The target is a DUF4157 domain-containing protein from Vibrio.

Target sequence: MPLAIEFVYNNEKHALENGTPLLPQYMEIAQRVGIKHPEKVRLLYVDKLPMPKNDSLKFQMERLGLDSPYLAGMTYGYGIYIKHSAKGDKLLLSHELIHVRQAEELGLEASPVSTFCN

Starting minibinder sequence: MSKRLEAFLAFLDAVMKIAKSGKVSNSKELKKFEKSVEALSKEFKDDPEFQKRLKAIKDLLDKYVKDGSDIDVEILVSLANDVLDHYLESEA

A model of the two together, with the target as the first chain:
């Protein structure tokens, strides 16, 4: 299994185990962007977005700006991570929900992290 | 994913980048944002309310380009939320 796909899988699993379902107003957005199983979405608020332990993957993510201060959320399959400082940002959450839809249709390989391993 | 959803995702990504930094970091980023707006406009060419909202964003960017003033982030975010709300209604 490629390291990027393993990283995505592990972060999805962690969010599914520890996150919360979408609030009703966010559930409506999830439905409108076309997520077929919005009840599977789990949202986890964090201080820092997950970074891999593997140095090569970490450098690849850093080169692509996936550790940048612009980045306040990240999606891994049905798992959404949002920084505490970005709680309530509707544009950010809508962006992440579209990534859920993307992963649902195209598989975990379509997540932002996994795209640079292809 | 549909072309409409792909264009909308690219638009949201570009808006959030600019809103966070308060400026376009280089001409390449400006071109990416302009292309995302044009792609979205093309996908919704038959929606005049969508075109009006996208035009407001283009006018804001043109002002930044022409006179070098910083982008008003509050206005940009407000306009982007208007686009988001219309997109969600049209895709319902």

All structures and binding effects here are calculated, and only experiments could confirm them.

## Mutant 1: K17F, N81W, L88W

Three aromatic residues enter the binder. Lys17, in helix 1, has no steady target contact. In helix 4, Asn81 rests against target Leu91, while Leu88 meets target Ile29 and Arg32. Predicted binding is greatly reduced, so the starting design remains the baseline. The mutant cannot be placed reliably on the target. Two tryptophans may crowd the interface, though no swap is tested alone.

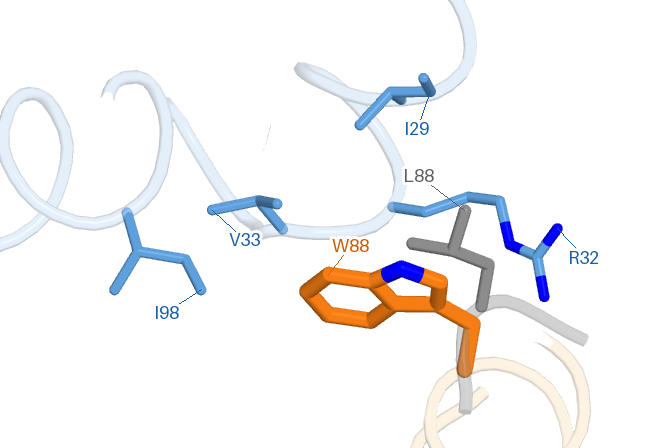
L88W beside target Ile29, Arg32, Val33 and Ile98, with the old side chain gray, the new one orange and target residues blue. Throughout, dashed lines are the polar contacts of just the one model drawn; some don't hold up in repeat predictions, and the text doesn't count them.

## Mutant 2: K17N, L84V

Lys17 changes alongside Leu84, which lies against target Lys90, Leu91 and Ser94. This pair ranks far worse and is dropped. Again, no dependable complex emerges. Valine is shorter than leucine and less suited to helices, so it may fill this central site poorly.

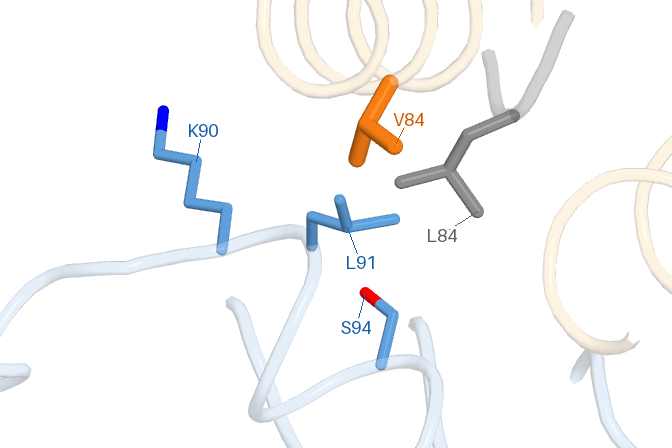
L84V with target Lys90, Leu91 and Ser94.

## Mutant 3: K17M, N81E

Methionine replaces the noncontacting Lys17, and glutamate replaces Asn81 beside target Leu91. Computed binding goes up sharply, making this the baseline. Met17 has no steady partner and Glu81 still meets Leu91, but binder Asp13 gains a hydrogen bond to target His95. The contacts hardly explain so large a gain; both new residues favor helices, which may contribute.

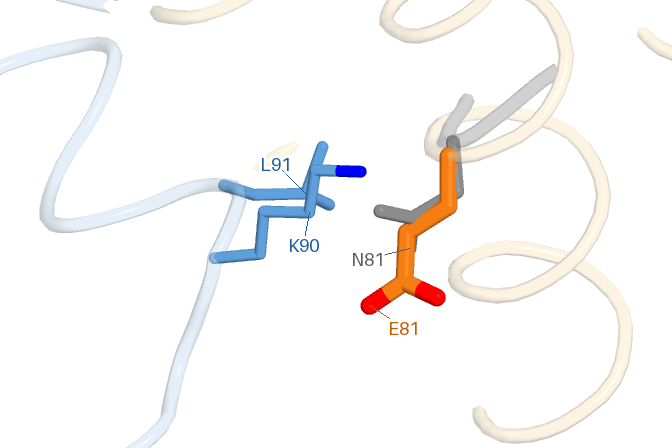
N81E with target Lys90 and Leu91.

## Mutant 4: D13G, K58Q, E74K

Asp13 supplies that hydrogen bond to target His95, whereas Lys58 in helix 3 and Glu74 in helix 4 have no steady target partners. The mutant comes out behind in the prediction and is set aside. Gly13 only grazes His95, and the other two positions remain out of contact. The lost bond is the visible difference, but the changes in charge could also be responsible.

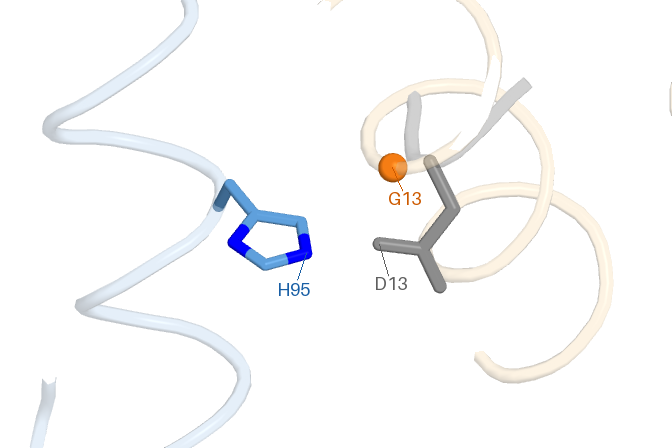
D13G with target His95.

## Mutant 5: S2R, E89L

Ser2, in the binder's opening loop, brushes target Arg101, and Glu89 in helix 4 brushes target Arg32. Predicted binding falls steeply, and neither swap is kept. Arg2 skims target Leu106 and Leu89 stays marginal, while binder Met1 loses its contact with target Gln102 and its backbone hydrogen bond to Glu105. A dislodged N-terminus may explain the fall, as may added positive charge near target arginines.

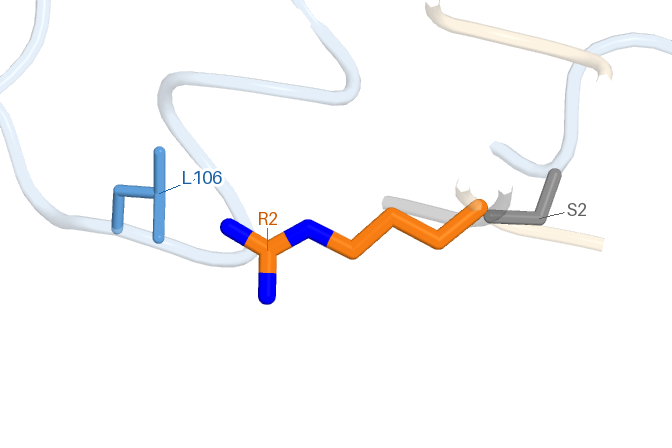
S2R with target Leu106.

## Mutant 6: S21Q, A80G

Ser21 in helix 1 has no steady contact, and Ala80 in helix 4 sits against target Leu91. Predicted binding is essentially unchanged, so the baseline stands. Gly80 mostly lets go of Leu91, but binder Met16 picks it up, and Gln21 just reaches target Tyr70. Small gains may offset a small loss.

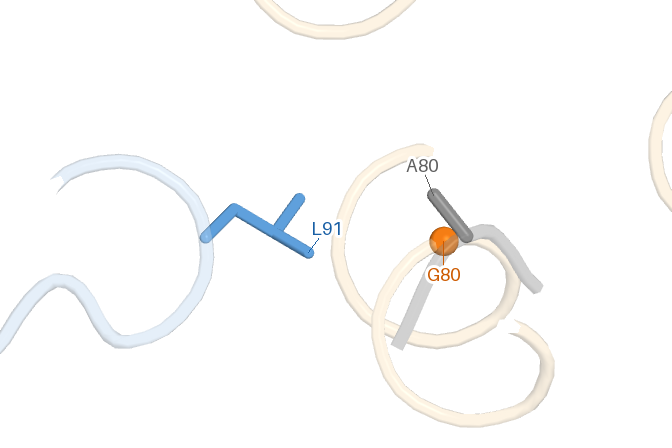
A80G with target Leu91.

## Mutant 7: F8L, D13G, H86L

Phe8 in helix 1 leans on target Ile98, Asp13 hydrogen-bonds to target His95, and His86 in helix 4 has no steady contact. The combination ranks better and becomes the baseline. Leu8 retains Ile98, while binder Leu5 gains target Val33 and binder Glu91 gains target Arg32. The smaller leucine may let the helices settle closer. Gly13 again forfeits the hydrogen bond, which therefore appears dispensable.

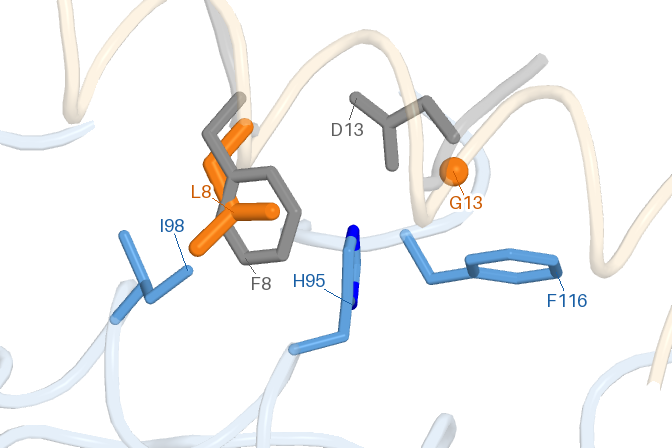
F8L and D13G with target His95, Ile98 and Phe116.

## Mutant 8: L8F, E81F

Leu8, against target Ile98, reverts to phenylalanine, and Glu81, against target Leu91, becomes phenylalanine too. Computed binding goes down sharply, and the baseline is retained. No trustworthy binding arrangement is found. Earlier designs accommodated Phe8, so suspicion falls on the ring at 81, echoing the tryptophan in mutant 1.

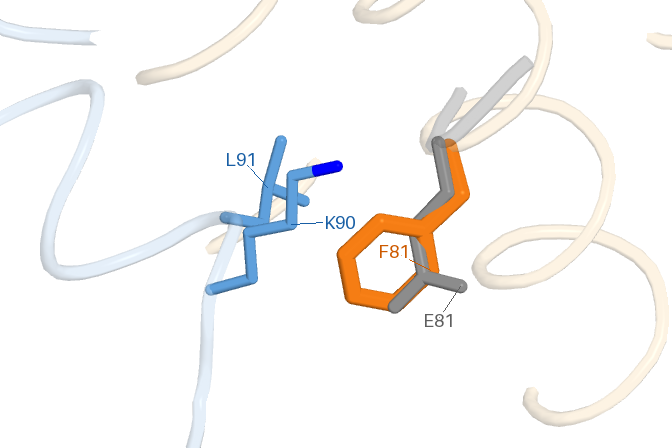
E81F with target Lys90 and Leu91.

## Mutant 9: L9F, V15I

In helix 1, Leu9 lies across target His95, Ile98 and His99, while Val15 grazes target Leu91. The mutant ranks about level with the baseline and is not adopted. Phe9 keeps all three partners and adds target Gln102; Ile15 remains peripheral. Position 9 seems to have room for a ring, without any clear benefit.

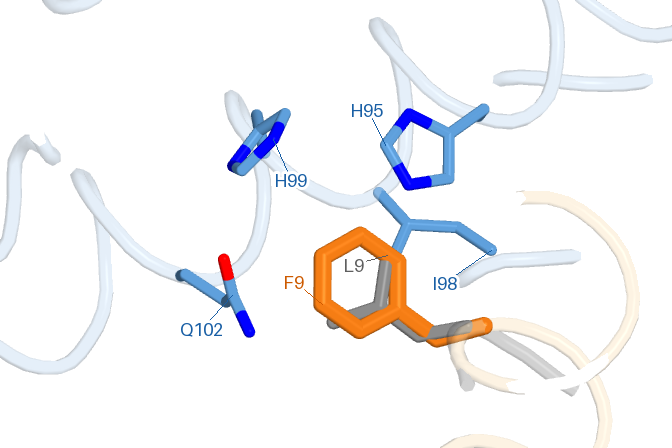
L9F with target His95, Ile98, His99 and Gln102.

## Mutant 10: M1H, L8M, L84R

Met1 touches target Ile98, Arg101 and Gln102, with a backbone hydrogen bond to Glu105. Leu8 also meets Ile98, and Leu84 covers target Lys90, Leu91 and Ser94. The mutant finishes far behind in the prediction and is discarded. Its placement on the target is uncertain. Arg84 is a plausible cause, bringing positive charge into a nonpolar contact beside Lys90, but the other swaps may share the blame.

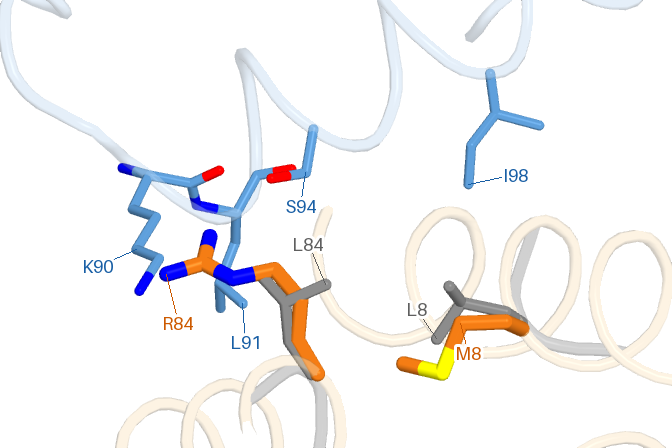
L84R and L8M, overlaid on the baseline complex, with target Lys90, Leu91, Ser94 and Ile98.

## Mutant 11: L9I, V77S, E81V

Leu9 contacts target His95, Ile98 and His99. In helix 4, Val77 brushes target Leu91 and Glu81 rests on it. Computed binding holds roughly steady, leaving the baseline in place. All three replacements preserve these contacts. Position 9 apparently accepts several hydrophobic shapes, and position 81 does not seem to require a negative charge.

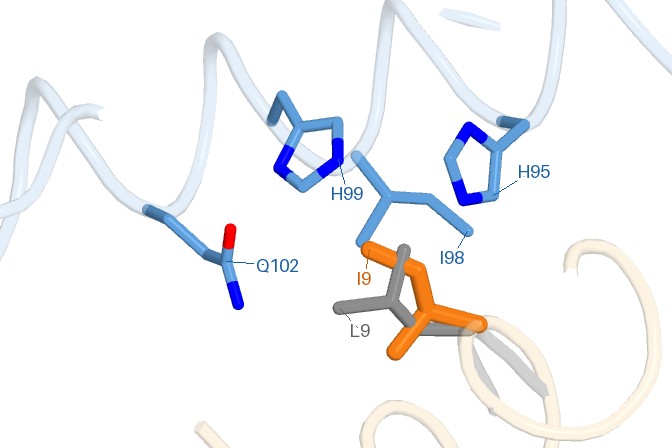
L9I with target His95, Ile98, His99 and Gln102.

## Mutant 12: L12F, M16D, D85N

In helix 1, Leu12 meets target Ser94 and His95, and Met16 meets target Leu92 and His95. Asp85 in helix 4 forms a salt bridge with target Lys90. Predicted binding is much reduced, and the swaps are dropped.

The binder shifts: Phe12 now touches His95 and target Ile98, Asp16 hydrogen-bonds to target His99 and Gln102, and Asn85 meets target Leu91. Binder Leu9 and Leu84 find new partners, but Met1 loses Ile98, Gln102 and target Glu105. Extra bulk at 12 and a charge at 16 may force the move, and the new contacts do not appear to compensate.

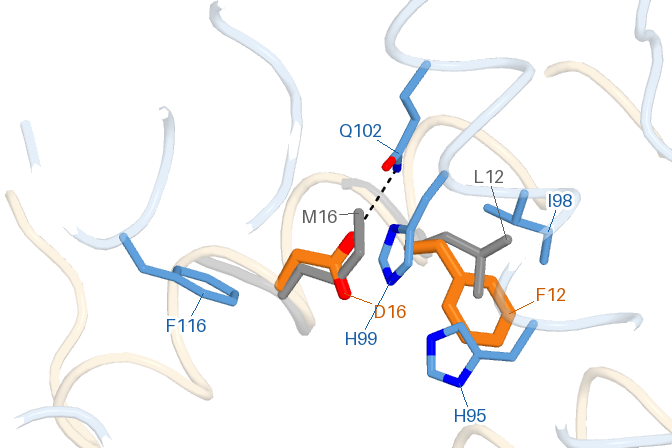
M16D and L12F, with the old binder overlaid on the new complex, near target His95, Ile98, His99, Gln102 and Phe116.

## Mutant 13: G13T, D85W

Gly13 lies just within reach of target His95, and Asp85 pairs with target Lys90. The result ranks far worse and is not kept. Thr13 hydrogen-bonds to His95, but Trp85 finds no steady partner. Binder Leu12 loses target Ser94, and binder Leu84 loses Lys90. Breaking the salt bridge probably loosens the neighboring packing.

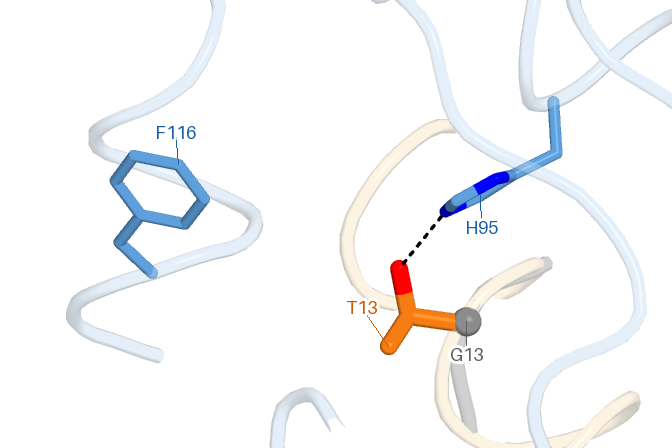
G13T with target His95 and Phe116.

## Mutant 14: V77L, L88Q

Val77 skims target Leu91. Leu88 nestles against target Ile29 and Arg32, with a backbone hydrogen bond to the latter. Computed binding drops a long way, so the baseline stays. Leu77 is still marginal, and Gln88 keeps both neighbors but loses the bond. A polar amide is probably a poor substitute for leucine against Ile29 and the hydrocarbon stem of Arg32.

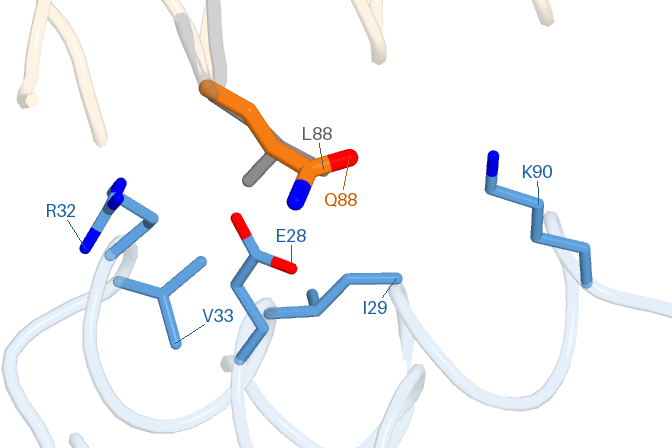
L88Q with target Glu28, Ile29, Arg32, Val33 and Lys90.

## Mutant 15: M16T, K20A

Met16 touches target Leu92 and His95. A turn further along helix 1, Lys20 lies against target Tyr70 and hydrogen-bonds to its backbone. Predicted binding is improved, and both swaps enter the baseline. Thr16 meets target Leu91 and Leu92, and Ala20 keeps Tyr70 without the bond. Binder Leu12, Met17 and Ser21 gain target Leu91, Leu71 and Tyr70, respectively. Shorter side chains may let this end of the helix approach the target loop more closely.

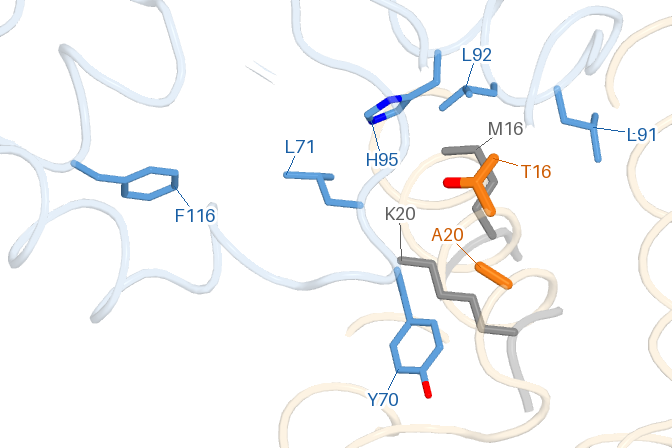
M16T and K20A with target Tyr70, Leu71, Leu91, Leu92, His95 and Phe116.

## Mutant 16: L5M, D85Y

Leu5 in helix 1 fits among target Val33, Ile98 and Arg101, while Asp85 makes the salt bridge to target Lys90. The pair comes out behind in the prediction and is left out. Met5 loses Arg101. Tyr85 touches Lys90 but cannot pair with its charge, and binder Leu84 loses that lysine. Either swap could account for the decline.

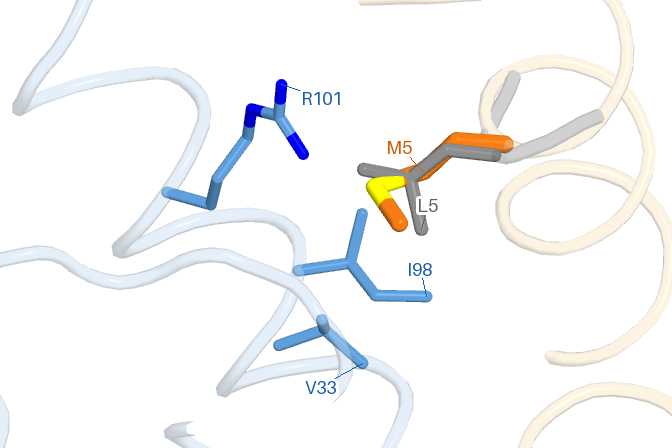
L5M with target Val33, Ile98 and Arg101.

## Mutant 17: L5Y, S21L

Leu5 contacts target Val33, Ile98 and Arg101, and Ser21 now rests on target Tyr70. This mutant ranks far below the baseline and is dropped. Leu21 keeps Tyr70, but Tyr5 retains only Arg101, and binder Met1 loses Arg101 and its hydrogen bond to target Glu105. Tyrosine is probably too large for the hydrophobic niche and displaces the N-terminus.

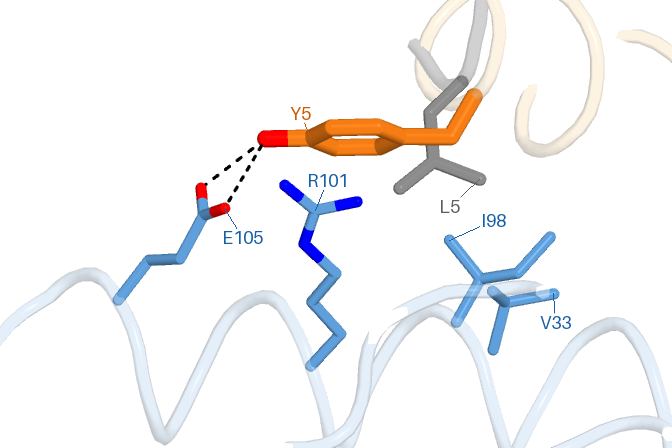
L5Y with target Val33, Ile98, Arg101 and Glu105.

## The resulting design

Mutant 15 is the best overall, with a confidently modelled interface and far better predicted binding than the start. It carries F8L, D13G, M16T, K17M, K20A, N81E and H86L.

Final sequence: MSKRLEALLAFLGAVTMIAASGKVSNSKELKKFEKSVEALSKEFKDDPEFQKRLKAIKDLLDKYVKDGSDIDVEILVSLAEDVLDLYLESEA

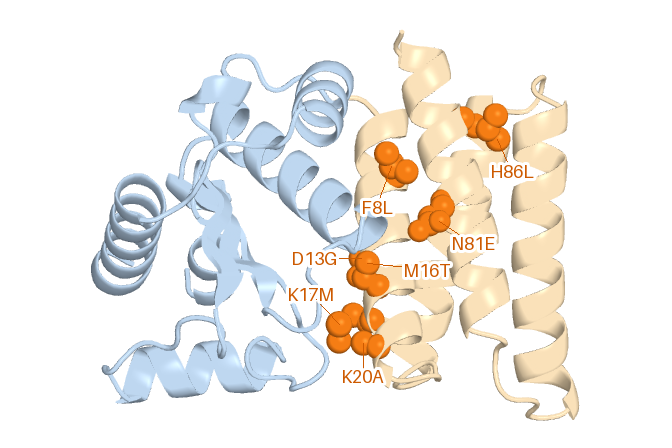
The final complex, with the target pale blue, the binder pale orange and side chains that differ from the start shown as orange spheres.

## What the target wants

The predictions favor binder helices 1 and 4 presenting a mainly hydrophobic face to the target helix running from Lys90 to Glu105. Leucines at binder positions 5, 8, 12 and 84 cover target Ile98, Leu91 and their neighbors, and Leu88 extends this surface to target Ile29 and Arg32. Position 9 accepts leucine, isoleucine or phenylalanine. Compact residues at 16 and 20, with methionine at 17, suit target Leu92 and the loop bearing Tyr70 and Leu71.

Two polar contacts appear worth preserving: binder Asp85 with target Lys90, and the binder Met1 backbone with target Glu105. Hydrogen bonds from binder positions 13 and 20 seem optional.

The predictions disfavor mutants with aromatic rings at binder positions 5, 12, 81, 85 or 88, a charge at 16, valine or arginine at 84, or glutamine at 88. Because every swap came with others, these preferences are inferences, but together they favor close-fitting aliphatic side chains over added bulk.